The target is an acyl-CoA dehydrogenase family protein from Alphaproteobacteria, and the sequence used here may be only one of its domains.

Target sequence: MRATPDFDFALTESAQMIREVTARFADEQIAPLAAKADAEDWFPRAELWPAMGELGLHGITVEEEWGGLGLGYLDHVIAVEEVSRASASIGLSYGAHSNLCVNQVRRWGTDDQKRRYLPKLVSGEHLGALAMSETGAG

Starting binder, a 66-residue minibinder: MSFSQLVRLAQKVNERLSDGSEDAFVVGIEDEDGTLYFIVTKGDDSYTYEADVDDNLEIIVLRRVD

Computed backbone of the complex, before any changes:
């Protein structure tokens, strides 16, 4: 069987939808690029980020007023898992964009900063990367 | 360019633009035909910088464009 029926039925409706949408995108669009990305040390931003944004994947937990899906953190974790299954490196990049950058702006930004930054991060027009200054450790 | 290289460039932009009173943070990166743009927050303000980068990941030019 493709998956155990009991596991699938244990997920919320939103989690099942996110898994199905993300798994299809990962199989069809991410996996074909994974070998090239590894071989050439290439991040396929233009090929993937806008398309993932169109599916809502960059803003799963972001409020709808900023262009997000307004869903839960479990839904986001499931998306990270499905992306990572197709490519670990793209999964890491996705987690950095969506969790470490988008979520930081969502949680700590003023309303003006959220209005200014979140729509393009959620759409994938902008790549959000963890870009903190080093503070002396290391 | 790899993802880790983009993150490192963003960190260099943060360091170059931060001063003793306010930290600068890259909140977004845009790549247009090999030209990198960094969207930077400093305090309550936002700035866009264009960067020219060499093959050693050194920022040759960092200029404000907005």
């Amino acid at each position: 069987m493709r998956a155990t029926p009991d596991f699938d039925f244990a997920l919320t409706e939103s989690a099942q939808m996110i898994r199905e949408v993300t798994a299809r995108f990962a199989d069809e669009q991410i996996a074909p690029l994974a070998a090239k990305a590894d071989a050439e040390d290439w991040f396929p931003r233009a090929e993937l980020w806008p398309a993932m944004g169109e599916l809502g994947l960059h803003g799963i937990t972001v409020e709808e007023e900023w262009g997000g899906l307004g869903l839960g953190y479990l839904d986001h974790v499931i998306a990270v898992e499905e992306v990572s299954r197709a490519s670990a490196s793209i999964g890491l990049s996705y987690g950095a964009h969506s969790n470490l950058c988008v979520n930081q702006v969502r949680r700590w930004g003023t309303d003006d900063q959220k209005r200014r930054y979140l729509p393009k991060l959620v759409s994938g027009e902008h790549l959000g990367a963890l870009a903190m200054s080093e503070t002396g450790a290391g | 360019m790899s993802f880790s290289q983009l993150v490192r460039l963003a960190q260099k932009v943060n360091e170059r633009l931060s001063d003793g009173s306010e930290d600068a943070f890259v909140v977004g990166i845009e790549d247009e035909d090999g030209t990198l743009y960094f969207i930077v927050t400093k305090g309550d303000d936002s700035y866009t910088y264009e960067a020219d980068v060499d093959d050693n990941l050194e920022i040759i030019v960092l200029r404000r464009v907005d």

Every structure and every verdict on binding in this text is computed; none comes from an experiment.

The first trial takes the starting binder as its template, the name used throughout for the best design so far. The mutation is S2T, in the loop that leads into the binder's first helix. In the template, Ser2 packs against the target's Asp41. Change: S2T. Effect on the binder's hold on the target: much looser, by prediction. The model no longer settles on a dependable placement for the binder, so Thr2 has no contacts that can be trusted. Threonine keeps the hydroxyl and adds only a methyl group, and the contacts do not explain so large a drop. The template stays as it is.

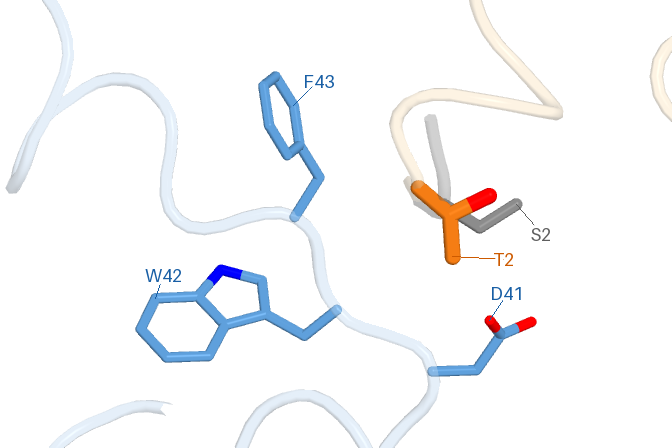
S2T, with the old side chain in gray, the new one in orange and the target's Asp41, Trp42 and Phe43 in blue; the variant is laid onto the earlier design's pose. Each close-up shows one of several predicted models, with close polar atoms joined by dashes; only those that persist from model to model count as bonds in the text.

Trial 2 moves into the first helix with A10L. Ala10 is a small residue that just grazes the target's Ala131. A10L is predicted to render the binder far less potent at binding the target. Once more the model gives no reliable placement, so there are no new contacts to read. One possible inference is that leucine's extra bulk does not fit where alanine sat close to the target's surface. The starting binder remains the template.

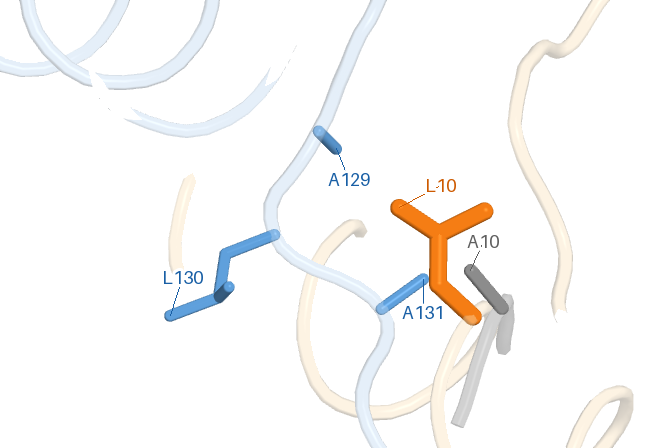
A10L beside the target's Ala129, Leu130 and Ala131, with the variant laid onto the earlier design's pose.

Trial 3 is E32P, in the loop after the binder's first strand. Glu32 makes no lasting contact with the target. Following E32P, this binder is predicted to bind the target far more strongly. Pro32 now packs against the target's Glu125, and the whole binder shifts on the surface. Leu6 gains packing on the target's Gly128 and Ala129, and Ala24 gains a backbone-to-backbone hydrogen bond with Ser133. In exchange, Ser2 leaves Asp41, Leu6 leaves Phe43 and Val27 leaves Tyr117. A likely contribution is the removal of a negative charge from a spot near the target's own negative Glu125. The E32P design becomes the template.

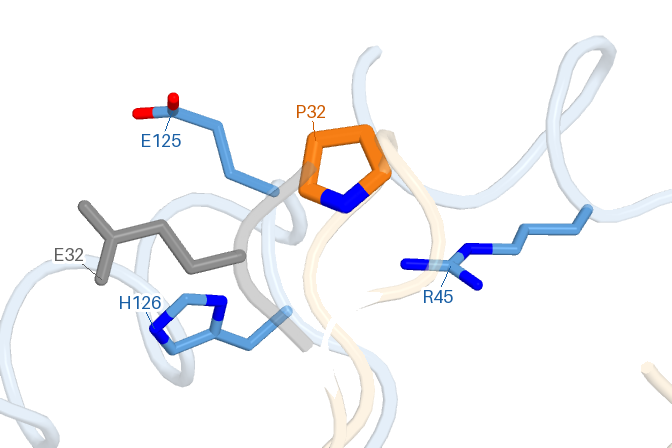
E32P beside the target's Arg45, Glu125 and His126, with the old binder laid onto the new pose.

Trial 4 is G20S, in a binder loop where Gly20 only grazes the target's Thr135. Under G20S, the interface with the target is predicted to become neither stronger nor weaker. Ser20 grazes Thr135 just as glycine did. A small polar side chain at the fringe of the interface probably has little to gain or lose. The mutation is not carried forward.

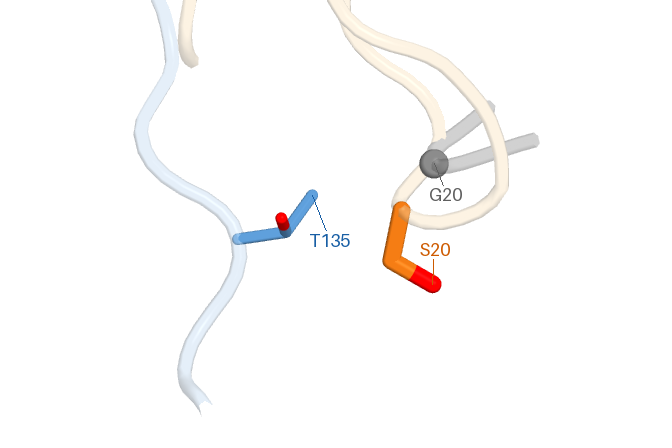
G20S beside the target's Thr135.

Trial 5 is L6Y, in the first helix. In the template, Leu6 packs on the target's Leu127, Gly128 and Ala129, part of a strand. Our calculations indicate that L6Y strongly disfavors complex formation with the target. The binder loses its dependable placement, so no contacts can be assigned to Tyr6. Tyrosine is larger than leucine and carries a polar hydroxyl, and it may be a poor match for this nonpolar patch. The template keeps Leu6.

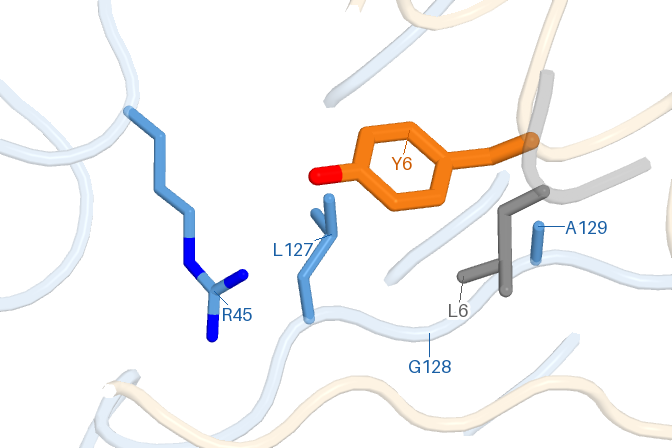
L6Y beside the target's Arg45, Leu127, Gly128 and Ala129.

Trial 6 is I39V, in the binder's second strand, where Ile39 packs on the target's Gln113 and Tyr117. Change: I39V. Effect on the binder's hold on the target: much looser, by prediction. Val39 still packs on Tyr117 but no longer on Gln113. Valine is one carbon shorter than isoleucine, so the likely cost is lost nonpolar contact. Ile39 stays in the template.

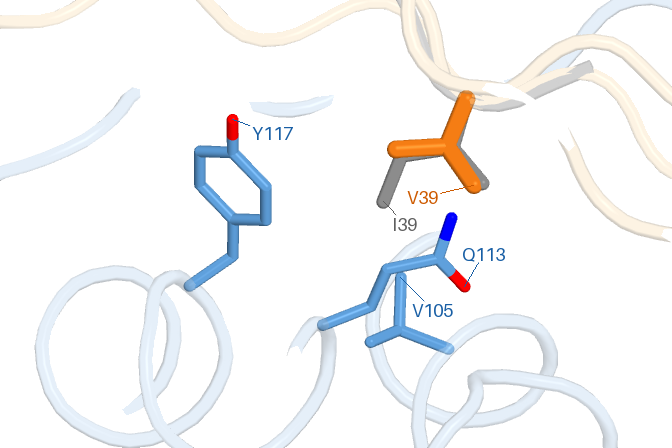
I39V beside the target's Val105, Gln113 and Tyr117.

Trial 7 is T48Y, in the third strand. Thr48 makes a hydrogen bond to the target's Gln113 and packs on Tyr117. T48Y is predicted to render the binder far less potent at binding the target. Tyr48 packs on both Gln113 and Tyr117, but the hydrogen bond is gone. Elsewhere on the binder, Phe25 and Val27 come away from the target's Gln104, and Tyr37 comes away from Tyr117. The missing hydrogen bond is a plausible part of the loss, since broader packing does not make up for it. The template is unchanged.

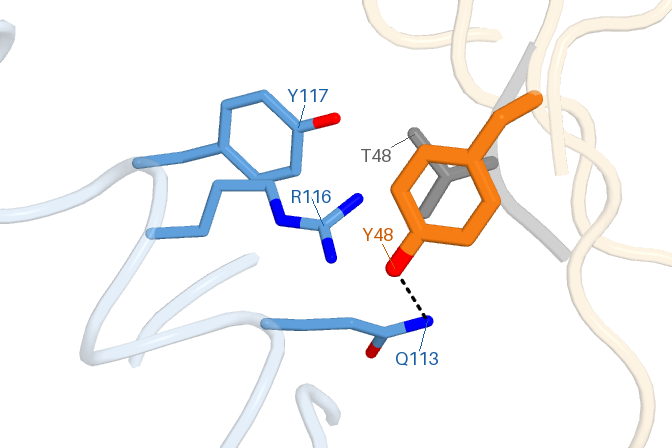
T48Y beside the target's Gln113, Arg116 and Tyr117.

Trial 8 combines two mutations, N14Y in the first helix and A24V in the loop before the first strand. Asn14 barely reaches the target's Met132 and Ser133, while Ala24 holds Ser133 through a backbone-to-backbone hydrogen bond. Following N14Y and A24V, this binder is predicted to bind the target about as strongly as before. Tyr14 now packs on Met132 and Ser133, but Val24 only brushes Ala131, Met132 and Ser133 without the hydrogen bond, and Phe25 loses its packing on Leu130. The gains and losses may cancel, though the trial cannot show what either mutation does alone. Neither is kept.

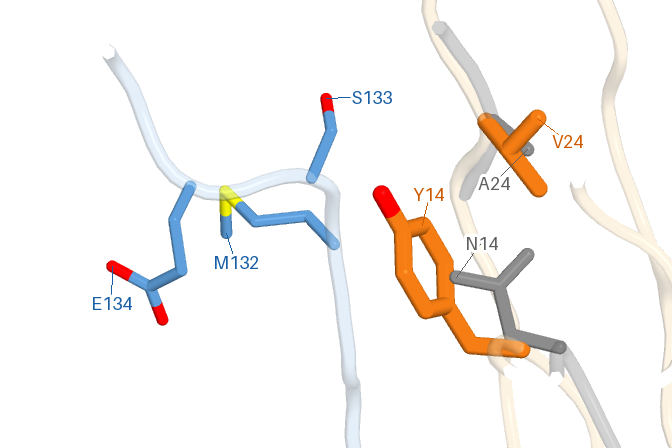
N14Y and A24V beside the target's Met132, Ser133 and Glu134.

Trial 9 also pairs two mutations, V26E in the first strand and Y37M in the second. Val26 pairs with the target's Ala131 through a backbone-to-backbone hydrogen bond, and Tyr37 packs on the target's Tyr117. Under V26E and Y37M, the interface with the target is predicted to become far weaker. Glu26 keeps the backbone hydrogen bond, whereas Met37 only skims Tyr117. The new charge at position 26 and the lost aromatic ring at position 37 are both possible causes, and the trial does not separate them. The template stands.

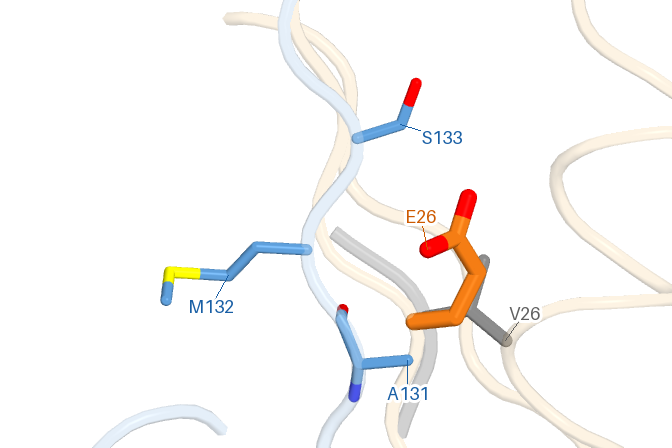
V26E beside the target's Ala131, Met132 and Ser133.

Trial 10 is F25M, in the first strand. Phe25 packs on the target's Gln104, Leu130 and Met132. Our calculations indicate that F25M is neutral toward complex formation with the target. Met25 packs on the same three residues. Both side chains are large and nonpolar, which probably explains why one can stand in for the other. The template keeps Phe25.

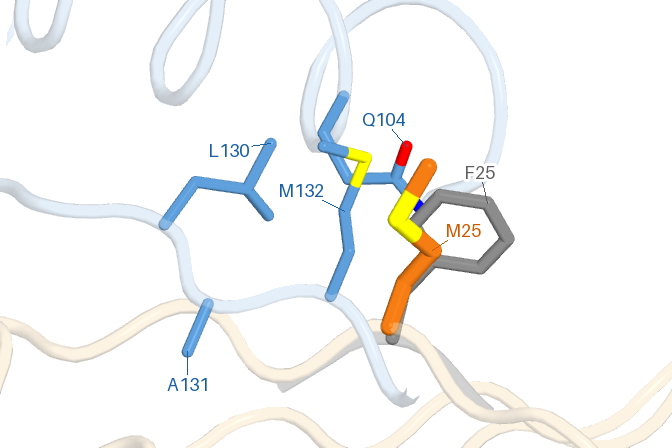
F25M beside the target's Gln104, Leu130, Ala131 and Met132.

Trial 11 is N14L, back in the first helix, where the template's Asn14 barely reaches the target's Met132 and Ser133. Change: N14L. Effect on the binder's hold on the target: tighter, by prediction. Leu14 packs on Ala131 and Met132. Phe25 also gains packing on the target's Trp108, while Val27 gives up Gln104. The likely reason is polarity: leucine offers a nonpolar side chain to nonpolar neighbors, where asparagine offered a polar one. The template now carries Leu14 as well as Pro32.

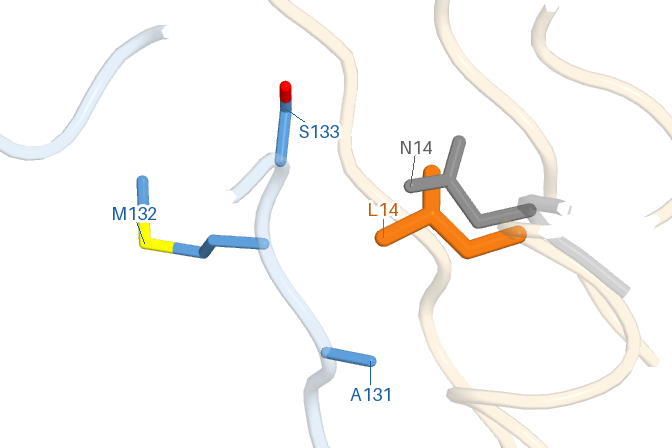
N14L beside the target's Ala131, Met132 and Ser133.

Trial 12 joins S4K, in the first helix, with I39S, in the second strand. Ser4 hardly meets the target's Asp41, and Ile39 packs on Gln113 and Tyr117. S4K and I39S together are predicted to render the binder far less potent at binding the target. Lys4 does form a salt bridge with Asp41, and Ser39 makes a hydrogen bond to Gln113 while still packing on Tyr117. Around them, Tyr37 and Thr48 lose their packing on Tyr117, and Thr48 swaps its hydrogen bond to Gln113 for one to Arg116. The smaller, polar serine may cost more than the new polar contacts return, but S4K could also share the blame. Neither mutation is carried forward.

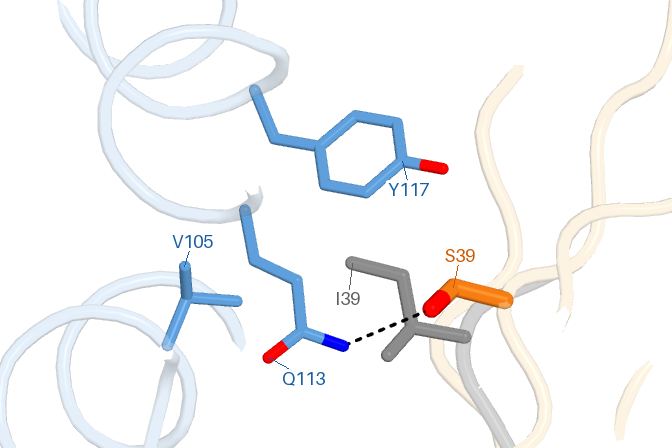
I39S beside the target's Val105, Gln113 and Tyr117.

Trial 13 is G28V, in the first strand, where Gly28 makes a backbone-to-backbone hydrogen bond with the target's Ala129. Following G28V, this binder is predicted to bind the target about as strongly as before. Val28 keeps that hydrogen bond and adds packing on Ala129, and Asp31 gains packing on the target's His126. Meanwhile, Leu6 loses its packing on Gly128 and Ala129. The added nonpolar contact is probably offset by what Leu6 gives up. Gly28 stays.

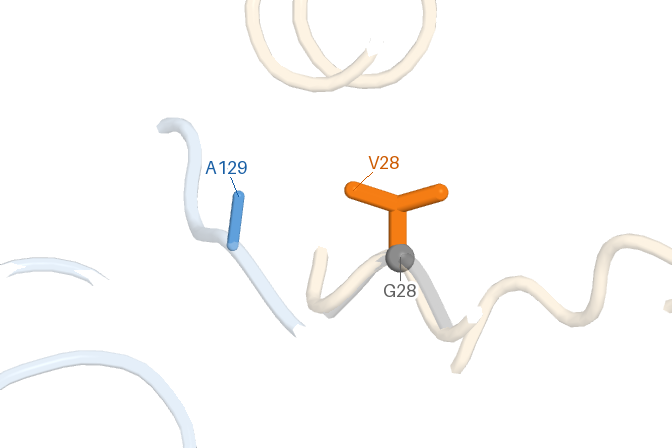
G28V beside the target's Ala129.

Trial 14 pairs F3M, in the first helix, with E30Q, in the first strand. Phe3 packs on the target's Phe43, Ser93, Ala96 and Ala129. Glu30 has a salt bridge with the target's Arg45, and its backbone makes hydrogen bonds to Arg45 and Leu127. Under F3M and E30Q, the interface with the target is predicted to become stronger. Met3 keeps all of phenylalanine's contacts and adds His97, Leu127 and Gly128. Gln30 gives up the salt bridge but keeps a hydrogen bond to Arg45 along with both backbone links, and Val27 regains Gln104. Methionine's long, flexible side chain may account for the wider contact, although the pair alone does not show which mutation matters. Both enter the template.

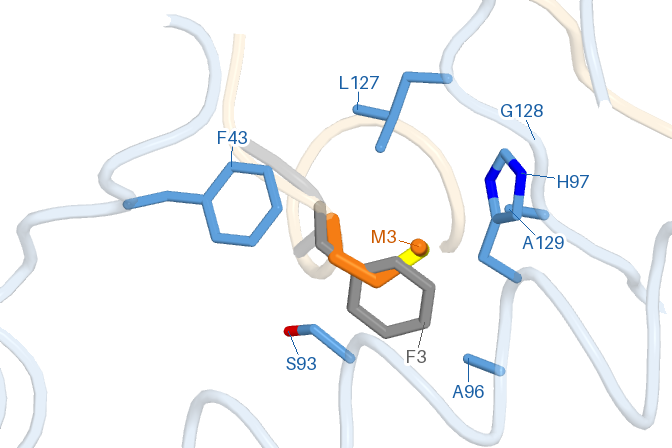
F3M beside the target's Phe43, Ser93, Ala96, His97, Leu127, Gly128 and Ala129.

Trial 15 pairs I39Y, in the second strand, with T48V, in the third. Ile39 packs on the target's Gln113 and Tyr117, and Thr48 packs on Tyr117 and makes a hydrogen bond to Gln113. Our calculations indicate that I39Y and T48V together strongly disfavor complex formation with the target. Tyr39 packs on the same two residues as isoleucine, but Val48 merely grazes Tyr117, and Tyr37 loses its packing there. Valine cannot replace threonine's side-chain hydrogen bond, which may be part of the cost; the share due to Tyr39 is unknown. The template is unchanged.

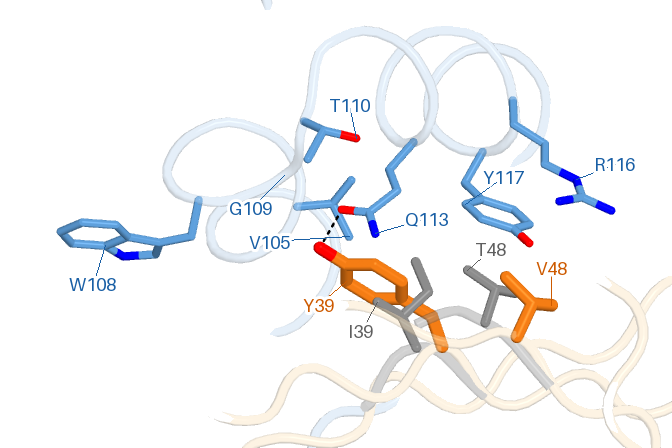
I39Y and T48V beside the target's Val105, Trp108, Gly109, Thr110, Gln113, Arg116 and Tyr117.

Trial 16 pairs Y37M, in the second strand, with T48F, in the third. Tyr37 packs on the target's Tyr117, and Thr48 packs there too while making its hydrogen bond to Gln113. Change: Y37M and T48F. Effect on the binder's hold on the target: much looser, by prediction. Met37 still packs on Tyr117, and Phe48 packs on both Gln113 and Tyr117, but the hydrogen bond disappears and Ile39 loses its packing on Gln113. Phenylalanine has no polar group to restore that bond, a likely part of the loss, though Y37M may contribute. Neither mutation is kept.

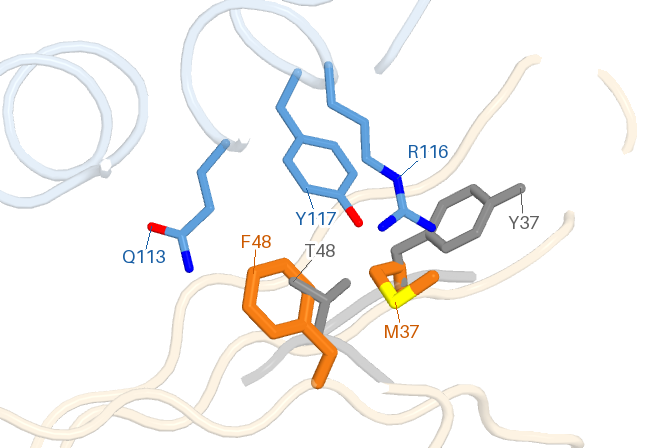
Y37M and T48F beside the target's Gln113, Arg116 and Tyr117.

Trial 17 is M3F, which returns position 3 to its original phenylalanine while leaving Gln30 in place. Met3 packs on the target's Phe43, Ser93, Ala96, His97, Leu127, Gly128 and Ala129. M3F is predicted to render the binder less potent at binding the target. Phe3 keeps Phe43, Ser93, Ala96 and Ala129 but loses the other three, while Ser2 comes away from Phe43 and Val27 from Gln104. The stiffer aromatic ring probably follows this surface less closely than methionine does. With Gln30 present, then, methionine is favored in its own right. Met3 stays.

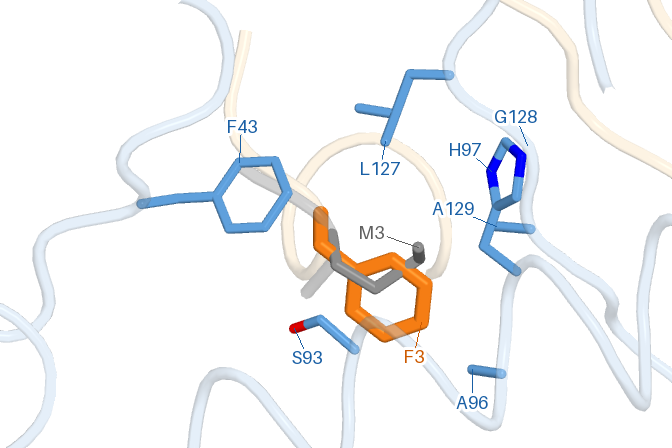
M3F beside the target's Phe43, Ser93, Ala96, His97, Leu127, Gly128 and Ala129.

Trial 18 pairs E22I, in the loop before the first strand, with V26L, within that strand. Glu22 packs on the target's Thr135, and Val26 holds Ala131 by a backbone-to-backbone hydrogen bond. Following E22I and V26L, this binder is predicted to bind the target more weakly. Ile22 makes a backbone hydrogen bond to Ser133 in place of the Thr135 contact, and Leu26 keeps the bond to Ala131. Nearby, Gln11 loses Ala131, and Phe25 loses Trp108 and Leu130. That lost packing probably matters, but which mutation causes it is unresolved. The template keeps Glu22 and Val26.

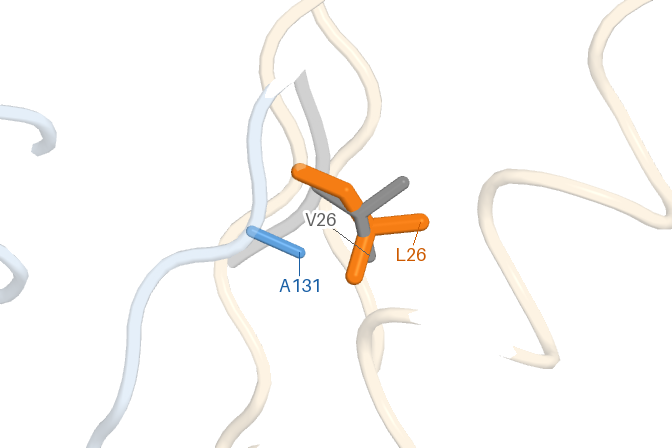
V26L beside the target's Ala131.

Trial 19 is L6N, in the first helix, where Leu6 packs on the target's Leu127, Gly128 and Ala129. Under L6N, the interface with the target is predicted to become far weaker. The side chain of Asn6 makes a hydrogen bond to the backbone of Leu127 and still packs on Ala129, but the other packing is gone. Ser2 also leaves Phe43, and Asp31 exchanges its backbone hydrogen bond to Arg45 for packing on His126. Asparagine is polar and smaller than leucine, so one new hydrogen bond probably does not repay the lost nonpolar contact. Leu6 stays.

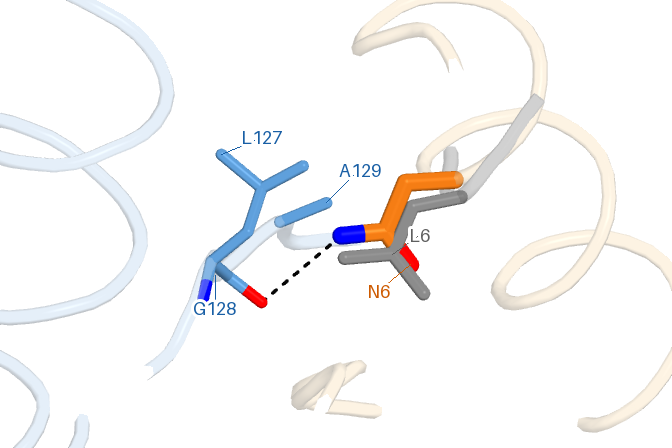
L6N beside the target's Leu127, Gly128 and Ala129.

The best design overall is therefore the template from trial 14, which carries F3M, N14L, E30Q and E32P. It is predicted to bind the target far more strongly than the starting binder does.

Final binder: MSMSQLVRLAQKVLERLSDGSEDAFVVGIQDPDGTLYFIVTKGDDSYTYEADVDDNLEIIVLRRVD

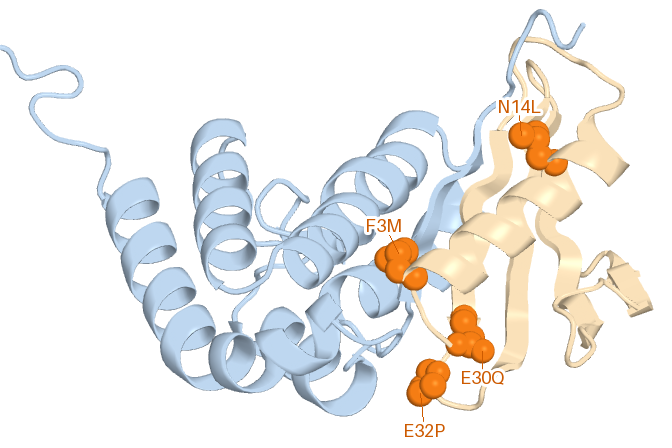
The whole final complex, with the target in pale blue, the binder in pale orange and the side chains that differ from the start shown as orange spheres.

The predictions favor a binder that meets this target in three ways. First, the helix should present flexible or branched nonpolar side chains: methionine at position 3, leucine at 6 and leucine at 14, set against the target's Phe43, Ala96 and the stretch from Leu127 to Met132. Tyrosine and asparagine at position 6 both fare far worse, and phenylalanine at 3 is worse than methionine.

Second, the binder's first strand should keep its backbone pairing with the target's Leu127, Ala129 and Ala131. Position 25 needs a large nonpolar side chain, and phenylalanine or methionine will do. Position 28 accepts glycine or valine. Valine at 26 is the safer choice, since glutamate and leucine there appear only in weaker designs, each time with a second mutation. Glutamine at 30 is compatible with the best design, but its own effect is never isolated. Proline at 32, beside Glu125, is strongly favored over glutamate.

Third, the surface around the target's Gln113 and Tyr117 calls for isoleucine at 39 and threonine at 48. Valine at 39 is much worse by itself, as is tyrosine at 48; the other replacements at these positions also fail, but in company. Tyrosine at 37 looks worth keeping, with the same reservation.

What to avoid is trading a well-packed nonpolar side chain for a lone polar contact, or giving up Thr48's hydrogen bond for more bulk. Even small changes near the start of the helix, such as S2T, deserve caution, because the contacts do not always foretell the result.